Q: What chemical problem does this site pose for an antibody?

A: The target, a Sel1 repeat family protein from Acinetobacter, presents a largely helical surface where aromatic and aliphatic side chains lie among charged ones. A binder has to cover the greasy patches without leaving neighboring charges buried and unpaired. Every structure and outcome here comes from computer prediction, with no assay behind it.

Q: Take these as the starting point, numbered sequentially along each chain.

Target: MWITKSAHNDNRVASYDLGVIYHEGKIIQKDLDRAIYWYKYSANLGYSPAQLHLVNLYQLGYGTTTPENKALAQDMYQEKIDSKSVQAFMFMAESYHYGRNDFPLDLQLARQWYQNAANLGLREAKERLKNLK

Antibody variable domains: VH: EVQLLESGGGLVQPGGSLRLSCAASGFTIRVDDMSWVRQAPGKGLELVSDIGVKFISYATYYSDSVKDRFTISRDDSKNTLYLQMNSLRAEDTAVYYCTVDPFFILGYWGQGTLVTVSS VL: DIQLTQSPSSLSASVGDRVTITCRASQSLNKNGINRLHWYQQKPGKAPKLLIYRASRLQSGVPSRFSGSGSGTDFTLTISSLQPEDFATYYCQHYYSSPFTFGGGTKVEIK

Co-folded model of the target and the binder:
């Protein structure tokens, strides 16, 4: 079972970064199949940004589209929001702020998500709100 | 309609061979790990083999009970998973289920195909 | 490989009863805050169906009378008010690492 072998030393951030590299296609040619692979790996290690990327890609019709798998992805997304994950709030804010990873650029939604993170006490979110035009 | 459909089961003598197929329709399997899970009559569930995606060169796992006798494969262009079973033994008698693994959770299963190994 | 031990192997209960099934793992299934333990229901002649994933999350479409709890090595599936359609065998399954394995199952009979 090579996909569950911990070759990356349980490095959920490194696997997430690989997902982003293949997703954005700036350094390496864009490859969503590989992006999904690394996002799944990182999300299985509990990394919220990777899970949120997976949910977004599934909502856009990439990856497996069975109703059961879509429902799993949606429930995993909602779990992070319901638990008030600062990582999930900042991921949403930055995605709308910069229009990244197939999110639309939407400064009003970005502001709302930064405010959610700031309300939890995150100083970075408060600074982002001050600089948001 | 979304479906995983196993086929190729049947009655076979010890030492014989069978090839199982699992055809997916209504969704694609390209980015998902796939597994064969079996259940002997009146018994529990046992992982037989799984197979990864193209990016990891279709990396495979086999349980010790089937290693060197069974070969898992997939054809993403036909949206189909396969299990070649050689040197069959009585203890291989089971219902064989195909399942798709998108999140390290077996959220969707086929209905299974019965393999009976009997002299 | 990680061993999963289910208790009891079988039970009989009446409609309306609270039913509790346990699953114990030979090592912790918690990695980075996620318990990699899942529960399946299998009715006679049918394929297994996912009920609960990651110890406590209900799969879409599963009645709220089903719940999961536990962490690390000790996990519980609870049916708060048993219904006639809950006659089935229940399996726990870990996907902490490869290979994934299943518990021995718990057969629930309605009396």
């Amino acid at each position: 079972m090579w996909i569950t072998k911990s070759a990356h030393n349980d490095n959920r951030v490194a696997s997430y970064d690989l997902g982003v590299i293949y997703h954005e296609g700036k350094i390496i040619q864009k490859d969503l199949d590989r992006a999904i692979y690394w996002y799944k790996y990182s999300a299985n290690l509990g990394y919220s940004p990777a899970q949120l990327h997976l949910v977004n890609l599934y909502q856009l019709g990439y990856g497996t589209t069975t109703p059961e798998n879509k429902a799993l992805a949606q429930d995993m997304y909602q779990e992070k929001i319901d638990s008030k994950s600062v990582q999930a709030f900042m991921f949403m804010a930055e995605s709308y702020h910069y229009g990244r990873n197939d999110f639309p650029l939407d400064l009003q939604l970005a502001r709302q998500w930064y405010q959610n993170a700031a309300n939890l006490g995150l100083r970075e979110a408060k600074e982002r709100l001050k600089n948001l035009k | 309609e979304v479906q995983l459909l196993e086929s190729g089961g049947g009655l076979v003598q010890p030492g014989g061979s069978l090839r199982l197929s699992c055809a997916a329709s209504g969704f694609t399997i390209r980015v998902d790990d796939m597994s064969w899970v079996r259940q002997a009559p009146g018994k529990g569930l046992e992982l037989v083999s799984d197979i990864g995606v193209k990016f990891i060169s279709y990396a495979t796992y086999y349980s010790d009970s089937v290693k060197d006798r069974f070969t898992i494969s997939r054809d993403d262009s036909k949206n189909t998973l396969y299990l070649q079973m050689n040197s069959l033994r009585a203890e291989d008698t089971a219902v064989y289920y195909c399942t798709v693994d998108p999140f390290f959770i077996l959220g969707y299963w086929g209905q299974g195909t019965l393999v009976t190994v009997s002299s | 490989d990680i061993q999963l031990t289910q208790s009891p192997s079988s039970l009989s209960a009446s409609v309306g009863d609270r039913v509790t099934i346990t699953c114990r793992a030979s090592q912790s299934l918690n990695k980075n805050g996620i318990n990699r333990l899942h529960w399946y229901q299998q009715k006679p002649g049918k394929a297994p169906k996912l009920l609960i994933y990651r110890a406590s999350r209900l799969q879409s479409g599963v009645p709220s009378r089903f719940s999961g709890s536990g962490s690390g090595t000790d996990f519980t599936l609870t049916i708060s008010s048993l219904q006639p359609e809950d006659f089935a065998t229940y399996y726990c399954q870990h996907y902490y690492s490869s290979p994934f394995t299943f518990g021995g199952g718990t057969k629930v009979e309605i009396k």

Rate heavy I56F and F104L with light Y53F and S97D: do they help, hurt or do nothing?

A: They hurt predicted binding badly, and no reliable pose emerges. In the baseline, heavy Ile56 rests on target Tyr37, heavy Phe104 lies against target Lys40 and Asn44, and light Ser97 has no steady partner. Light Tyr53 hydrogen-bonds to target Asp75, which phenylalanine cannot do, but no single mutation can be blamed.

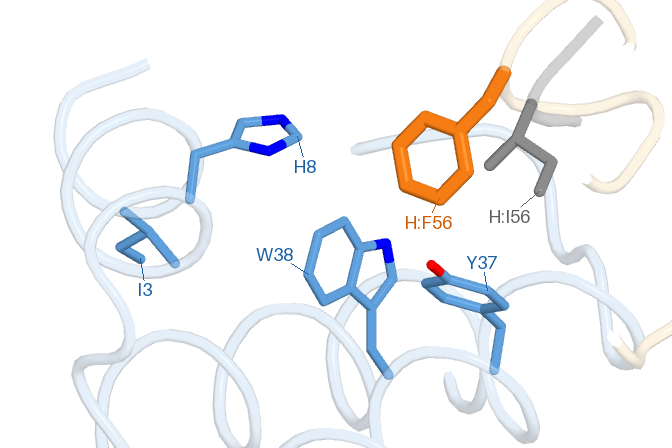
Heavy I56F near target Tyr37 and Trp38, with the old side chain gray, the new one orange and target residues blue. The close-ups each come from a single predicted structure, whose polar contacts are dashed; the text follows the consensus of the predictions, so the two can differ.

Q: Does binding survive heavy T28Y, V31H and G52W with light R36L?

A: No, it is predicted to weaken sharply, with no dependable pose. Leucine cannot reproduce light Arg36's hydrogen bonds to target Asn44. Heavy Val31 fits against target Asp33 and Ile36, where histidine may be too bulky. Heavy Thr28 and Gly52 contribute little direct contact.

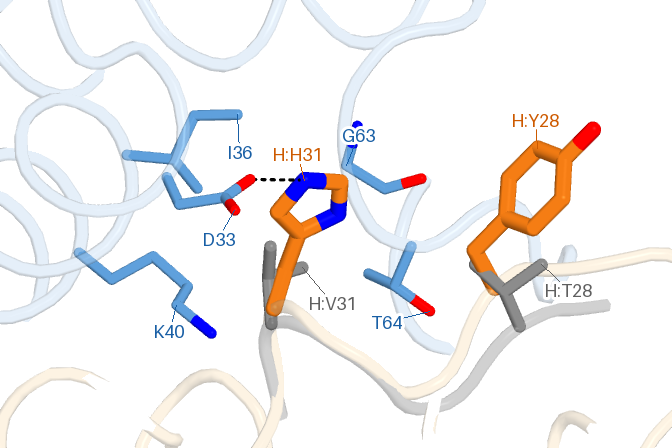
Heavy V31H and T28Y beside target Asp33, Ile36 and Thr64.

Q: Good or bad for binding: heavy D32L and I105Y?

A: Very bad, by prediction, and the complex is left uncertain. Heavy Asp32 forms a salt bridge with target Lys40 and a hydrogen bond to target Thr64, and leucine can supply neither. Tyrosine might also crowd target Leu72, which heavy Ile105 touches.

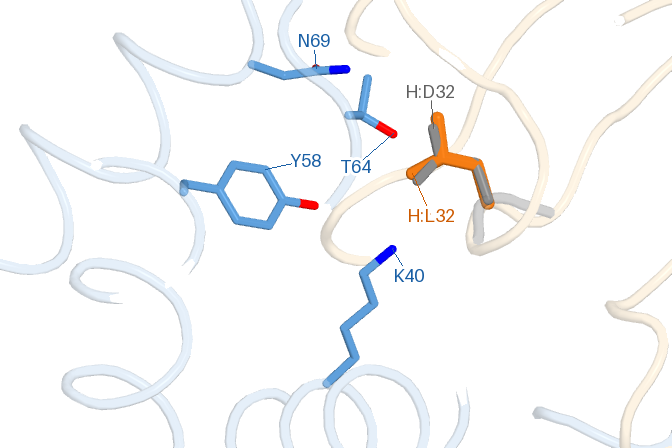
Heavy D32L laid onto the baseline pose, near target Lys40 and Thr64.

Q: How do heavy F27Q and R30Y with light S60W rate?

A: They hurt predicted binding. Heavy Tyr30 keeps only a hydrogen bond to target Asp33, where arginine made a salt bridge. Heavy Gln27 bonds to target Thr65, replacing phenylalanine's contact with Thr66. Light Trp60 spreads over target Pro67, Glu68 and Ala71, while heavy Val2 loses its hold nearby. The new contacts apparently fail to repay the losses.

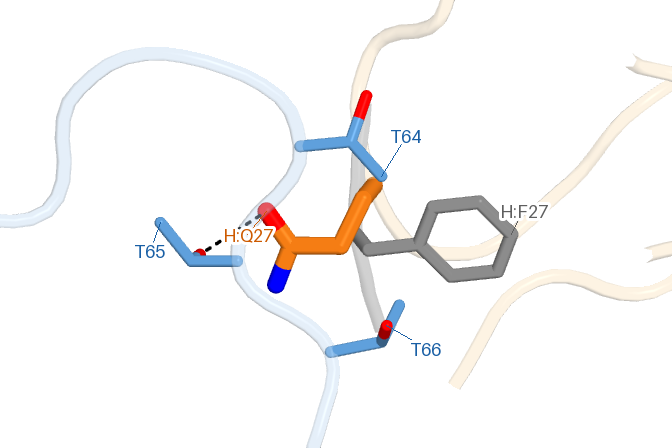
Heavy F27Q beside target Thr64, Thr65 and Thr66.

Q: Does binding stay intact with heavy D50N, heavy F104L and light R36K?

A: No, it falls steeply in the prediction, leaving no trustworthy pose. Lysine keeps light Arg36's charge but lacks the branched group that hydrogen-bonds to target Asn44. Leucine removes heavy Phe104's ring from beside that same residue, so this spot may suffer twice. Heavy Asp50 has no steady target contact.

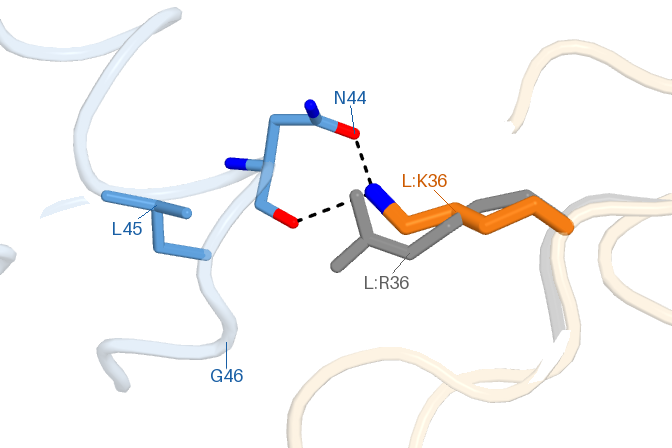
Light R36K near target Asn44, Leu45 and Gly46.

Q: Are heavy D32L and F104Q good or bad?

A: Very bad for modelled binding, with no settled pose. Both residues meet target Lys40 in the baseline, so the lysine presumably loses its countercharge and the ring covering its hydrocarbon stem together.

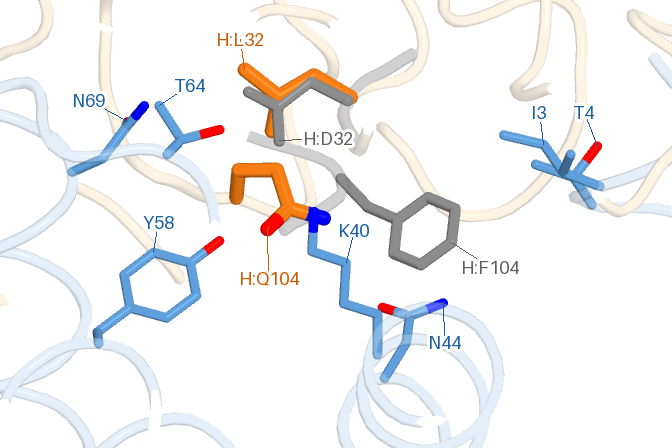
Heavy F104Q and D32L laid onto the baseline pose, around target Lys40 and Asn44.

Q: Rate heavy P102G, F104W and Y108R with light K31L.

A: They help predicted binding, and all four enter the baseline. The pose shifts, and heavy Trp104 reaches target Lys5, Ser6, Ala7 and Tyr41 while keeping Asn44. Heavy Arg108 adds a salt bridge to target Glu68, which tyrosine only leaned on, and light Leu31 meets target Ala7. Heavy Gly102 gives up proline's backbone bond to target Lys40, though its flexibility may let the loop resettle. The credit belongs to the set.

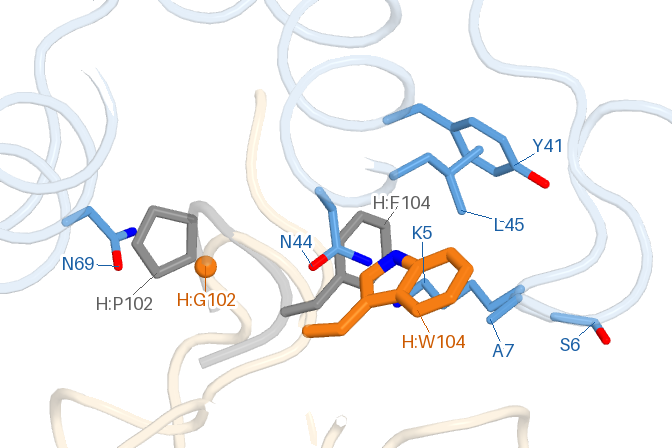
Heavy F104W and P102G with target Lys5, Tyr41, Asn44 and Asn69.

Q: Does binding survive heavy D33S, heavy R108L and light I34T?

A: No, the prediction is far weaker and offers no convincing pose. Two salt bridges lose their antibody partner: heavy Asp33 pairs with target Lys5, and heavy Arg108 with target Glu68. Either loss could matter. Light Ile34 only grazes the target around Leu45.

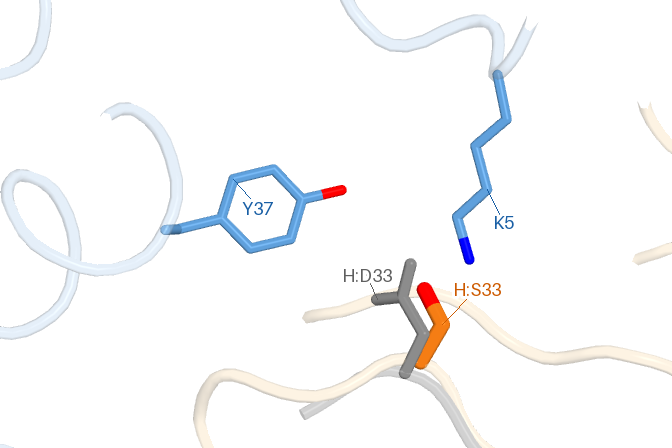
Heavy D33S laid onto the baseline pose, near target Lys5 and Tyr37.

Q: Good or bad: heavy W104V with light Y53W?

A: Very bad for predicted binding, and the placement is uncertain. Valine is probably too small to span target Tyr41 and Asn44 as heavy Trp104 does. Light Trp53 meanwhile puts a larger ring where tyrosine fits against target Leu72 and bonds to Asp75.

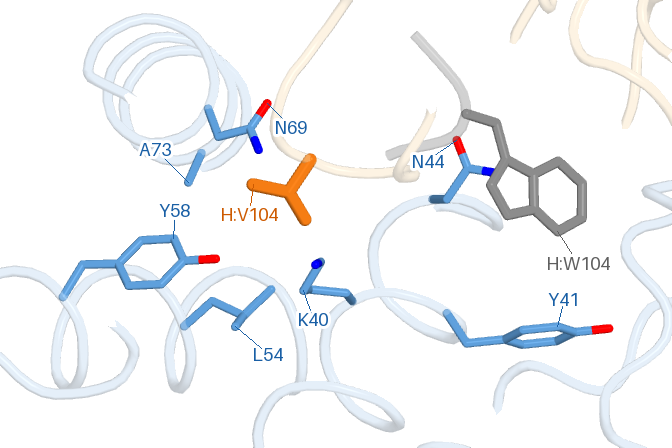
Heavy W104V laid onto the baseline pose, near target Lys40, Tyr41 and Asn44.

Q: Do heavy I56K and light Y53H help, hurt or change nothing?

A: They help in the prediction, and both are carried forward. Heavy Lys56 lies against target Tyr37, which isoleucine now only brushes, and lysine's long, charged chain can suit an aromatic face. Light His53 still touches target Leu72 and Asp75 without tyrosine's hydrogen bond, while light Arg54 gains a salt bridge to that aspartate. Heavy Asp33 and Asp101 lose their bridges to target Lys5, so those appear dispensable here.

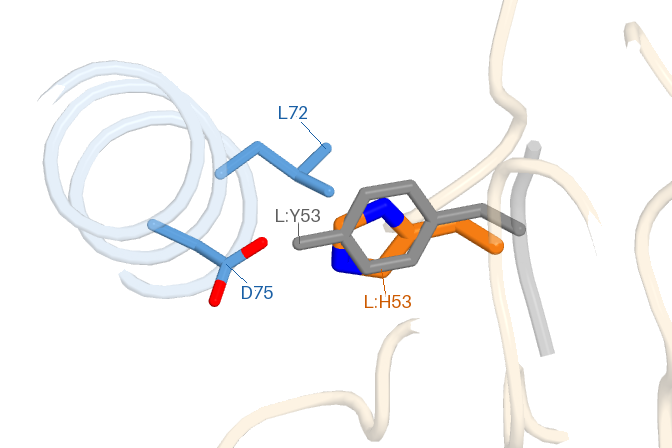
Light Y53H against target Leu72 and Asp75.

Q: Does binding survive light Y96I and S97D?

A: Yes, predicted binding is about the same, so the baseline stays. Light Ile96 meets target Trp2, where tyrosine skimmed Lys5. Light Asp97 finds no steady partner, where serine skimmed target Met1. This edge seems to contribute little.

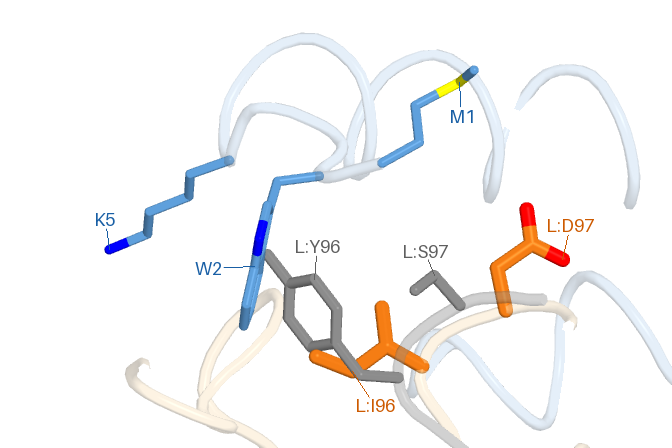
Light Y96I and S97D near target Met1, Trp2 and Lys5.

Q: Good or bad for binding: heavy K56Y and light S60Y?

A: Bad, as modelled. Heavy Tyr56 keeps target Tyr37 and reaches Trp38, but heavy Phe55 loses that tryptophan, suggesting that the rings compete. Light Tyr60 covers target Pro67, Glu68 and Ala71, as tryptophan did, again with no net gain.

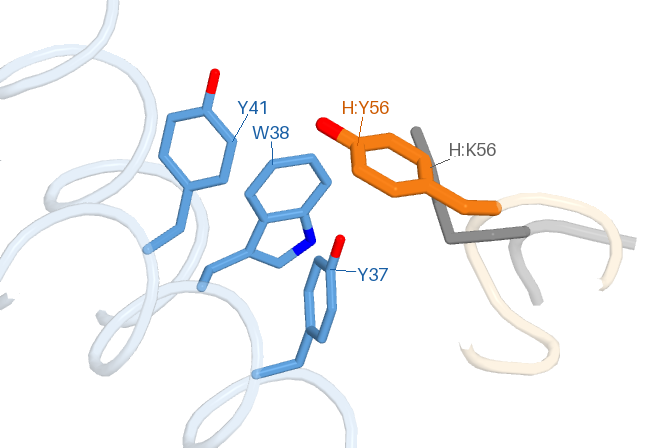
Heavy K56Y beside target Tyr37, Trp38 and Tyr41.

Q: Rate heavy F103L with light N32E and S60A.

A: They help predicted binding, and all three join the baseline. Heavy Leu103 drops phenylalanine's contacts with target Leu54 and Asn69, but keeps Lys40, Leu72, Ala73, Met76 and a backbone hydrogen bond to Asn44. Light Glu32 sits more firmly on target Leu45 than asparagine did, and light Ala60, like serine, just grazes target Ala71. The contacts do not clearly explain the gain.

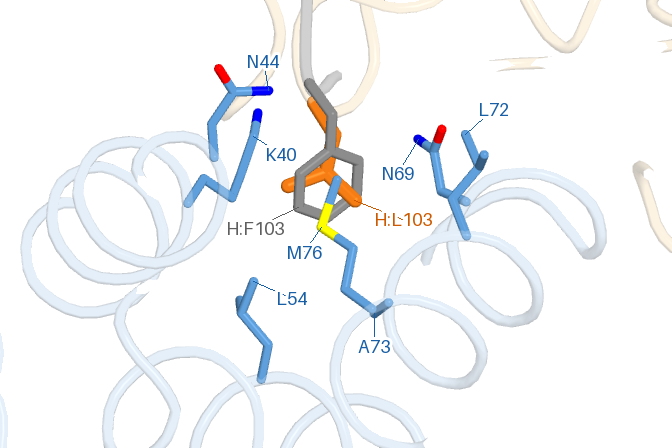
Heavy F103L among target Lys40, Leu72, Ala73 and Met76.

Q: Does binding hold with heavy R30S and G102V plus light E32K and H53Y?

A: No, it is predicted to weaken greatly. Heavy Ser30 loses arginine's salt bridge to target Asp33. Heavy Val102 presses on target Asn69 and may displace heavy Leu103, which loses target Ala73 and its bond to Asn44. Light Lys32 still touches target Leu45, with the charge reversed. Light Tyr53 regains its hydrogen bond to target Asp75, without rescuing the set.

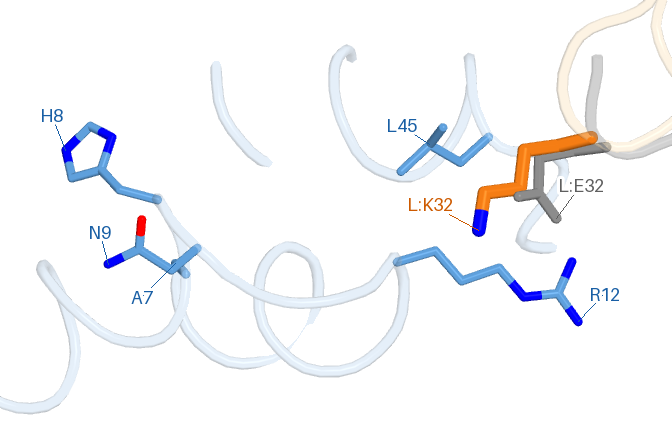
Light E32K near target His8, Arg12 and Leu45.

Q: Good or bad: heavy T28Q, D32Y and V100A?

A: Very bad by prediction, with no reliable pose. Tyrosine cannot replace heavy Asp32's salt bridge to target Lys40. Heavy Thr28 now hydrogen-bonds to target Thr64 through both backbone and side chain, a fit that longer glutamine may spoil. Heavy Val100 only brushes target Asn69.

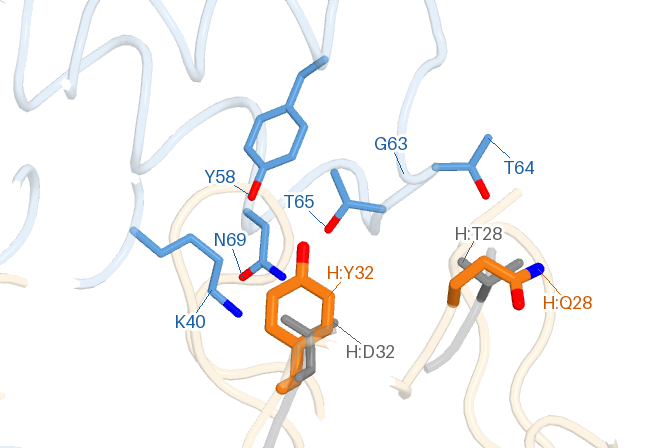
Heavy D32Y and T28Q laid onto the baseline pose, near target Lys40 and Thr64.

Q: Which design comes out best overall?

A: The one carrying heavy I56K, P102G, F103L, F104W and Y108R with light K31L, N32E, Y53H and S60A. Its predicted binding is far better than the start's, and its interface is modelled with confidence.

Final sequences: VH: EVQLLESGGGLVQPGGSLRLSCAASGFTIRVDDMSWVRQAPGKGLELVSDIGVKFKSYATYYSDSVKDRFTISRDDSKNTLYLQMNSLRAEDTAVYYCTVDGLWILGRWGQGTLVTVSS VL: DIQLTQSPSSLSASVGDRVTITCRASQSLNLEGINRLHWYQQKPGKAPKLLIHRASRLQAGVPSRFSGSGSGTDFTLTISSLQPEDFATYYCQHYYSSPFTFGGGTKVEIK

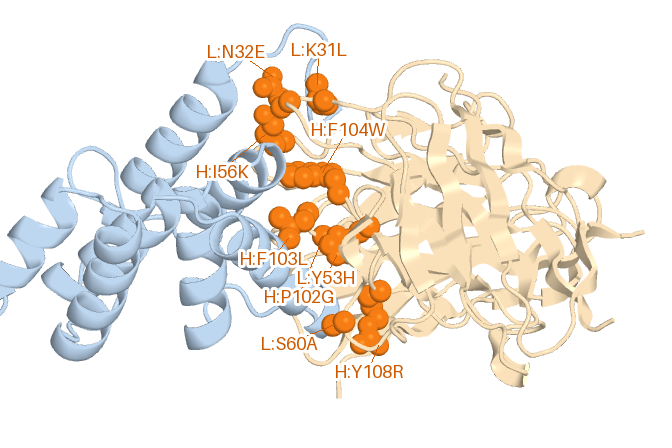
The whole final complex, with the target pale blue, the antibody pale orange and side chains that differ from the start as orange spheres.

Q: What does this target want from a binder?

A: The predictions favor a hydrophobic center ringed by paired charges, though mutations always come in groups, so each position's role is inferred. The center has a large aromatic at heavy 104, against target Tyr41 and Asn44, and aliphatic side chains at heavy 103 and 105, against target Leu72. Flexible glycine sits beside them at heavy 102.

Around that, the predictions favor heavy Asp32 for target Lys40, heavy Arg30 for target Asp33, heavy Arg108 for target Glu68, and light Arg54 and Arg57 for target Asp75. Light Arg36 and heavy Thr28 supply hydrogen bonds to target Asn44 and Thr64. Heavy Phe55 and Lys56 cover target Tyr37, and compact light His53 fits by target Leu72.

They disfavor a non-aromatic residue at heavy 104, replacing heavy Asp32, heavy Arg30 or light Arg36, and adding rings at heavy 56 or light 60, where touching more of the target does not bring better predicted binding.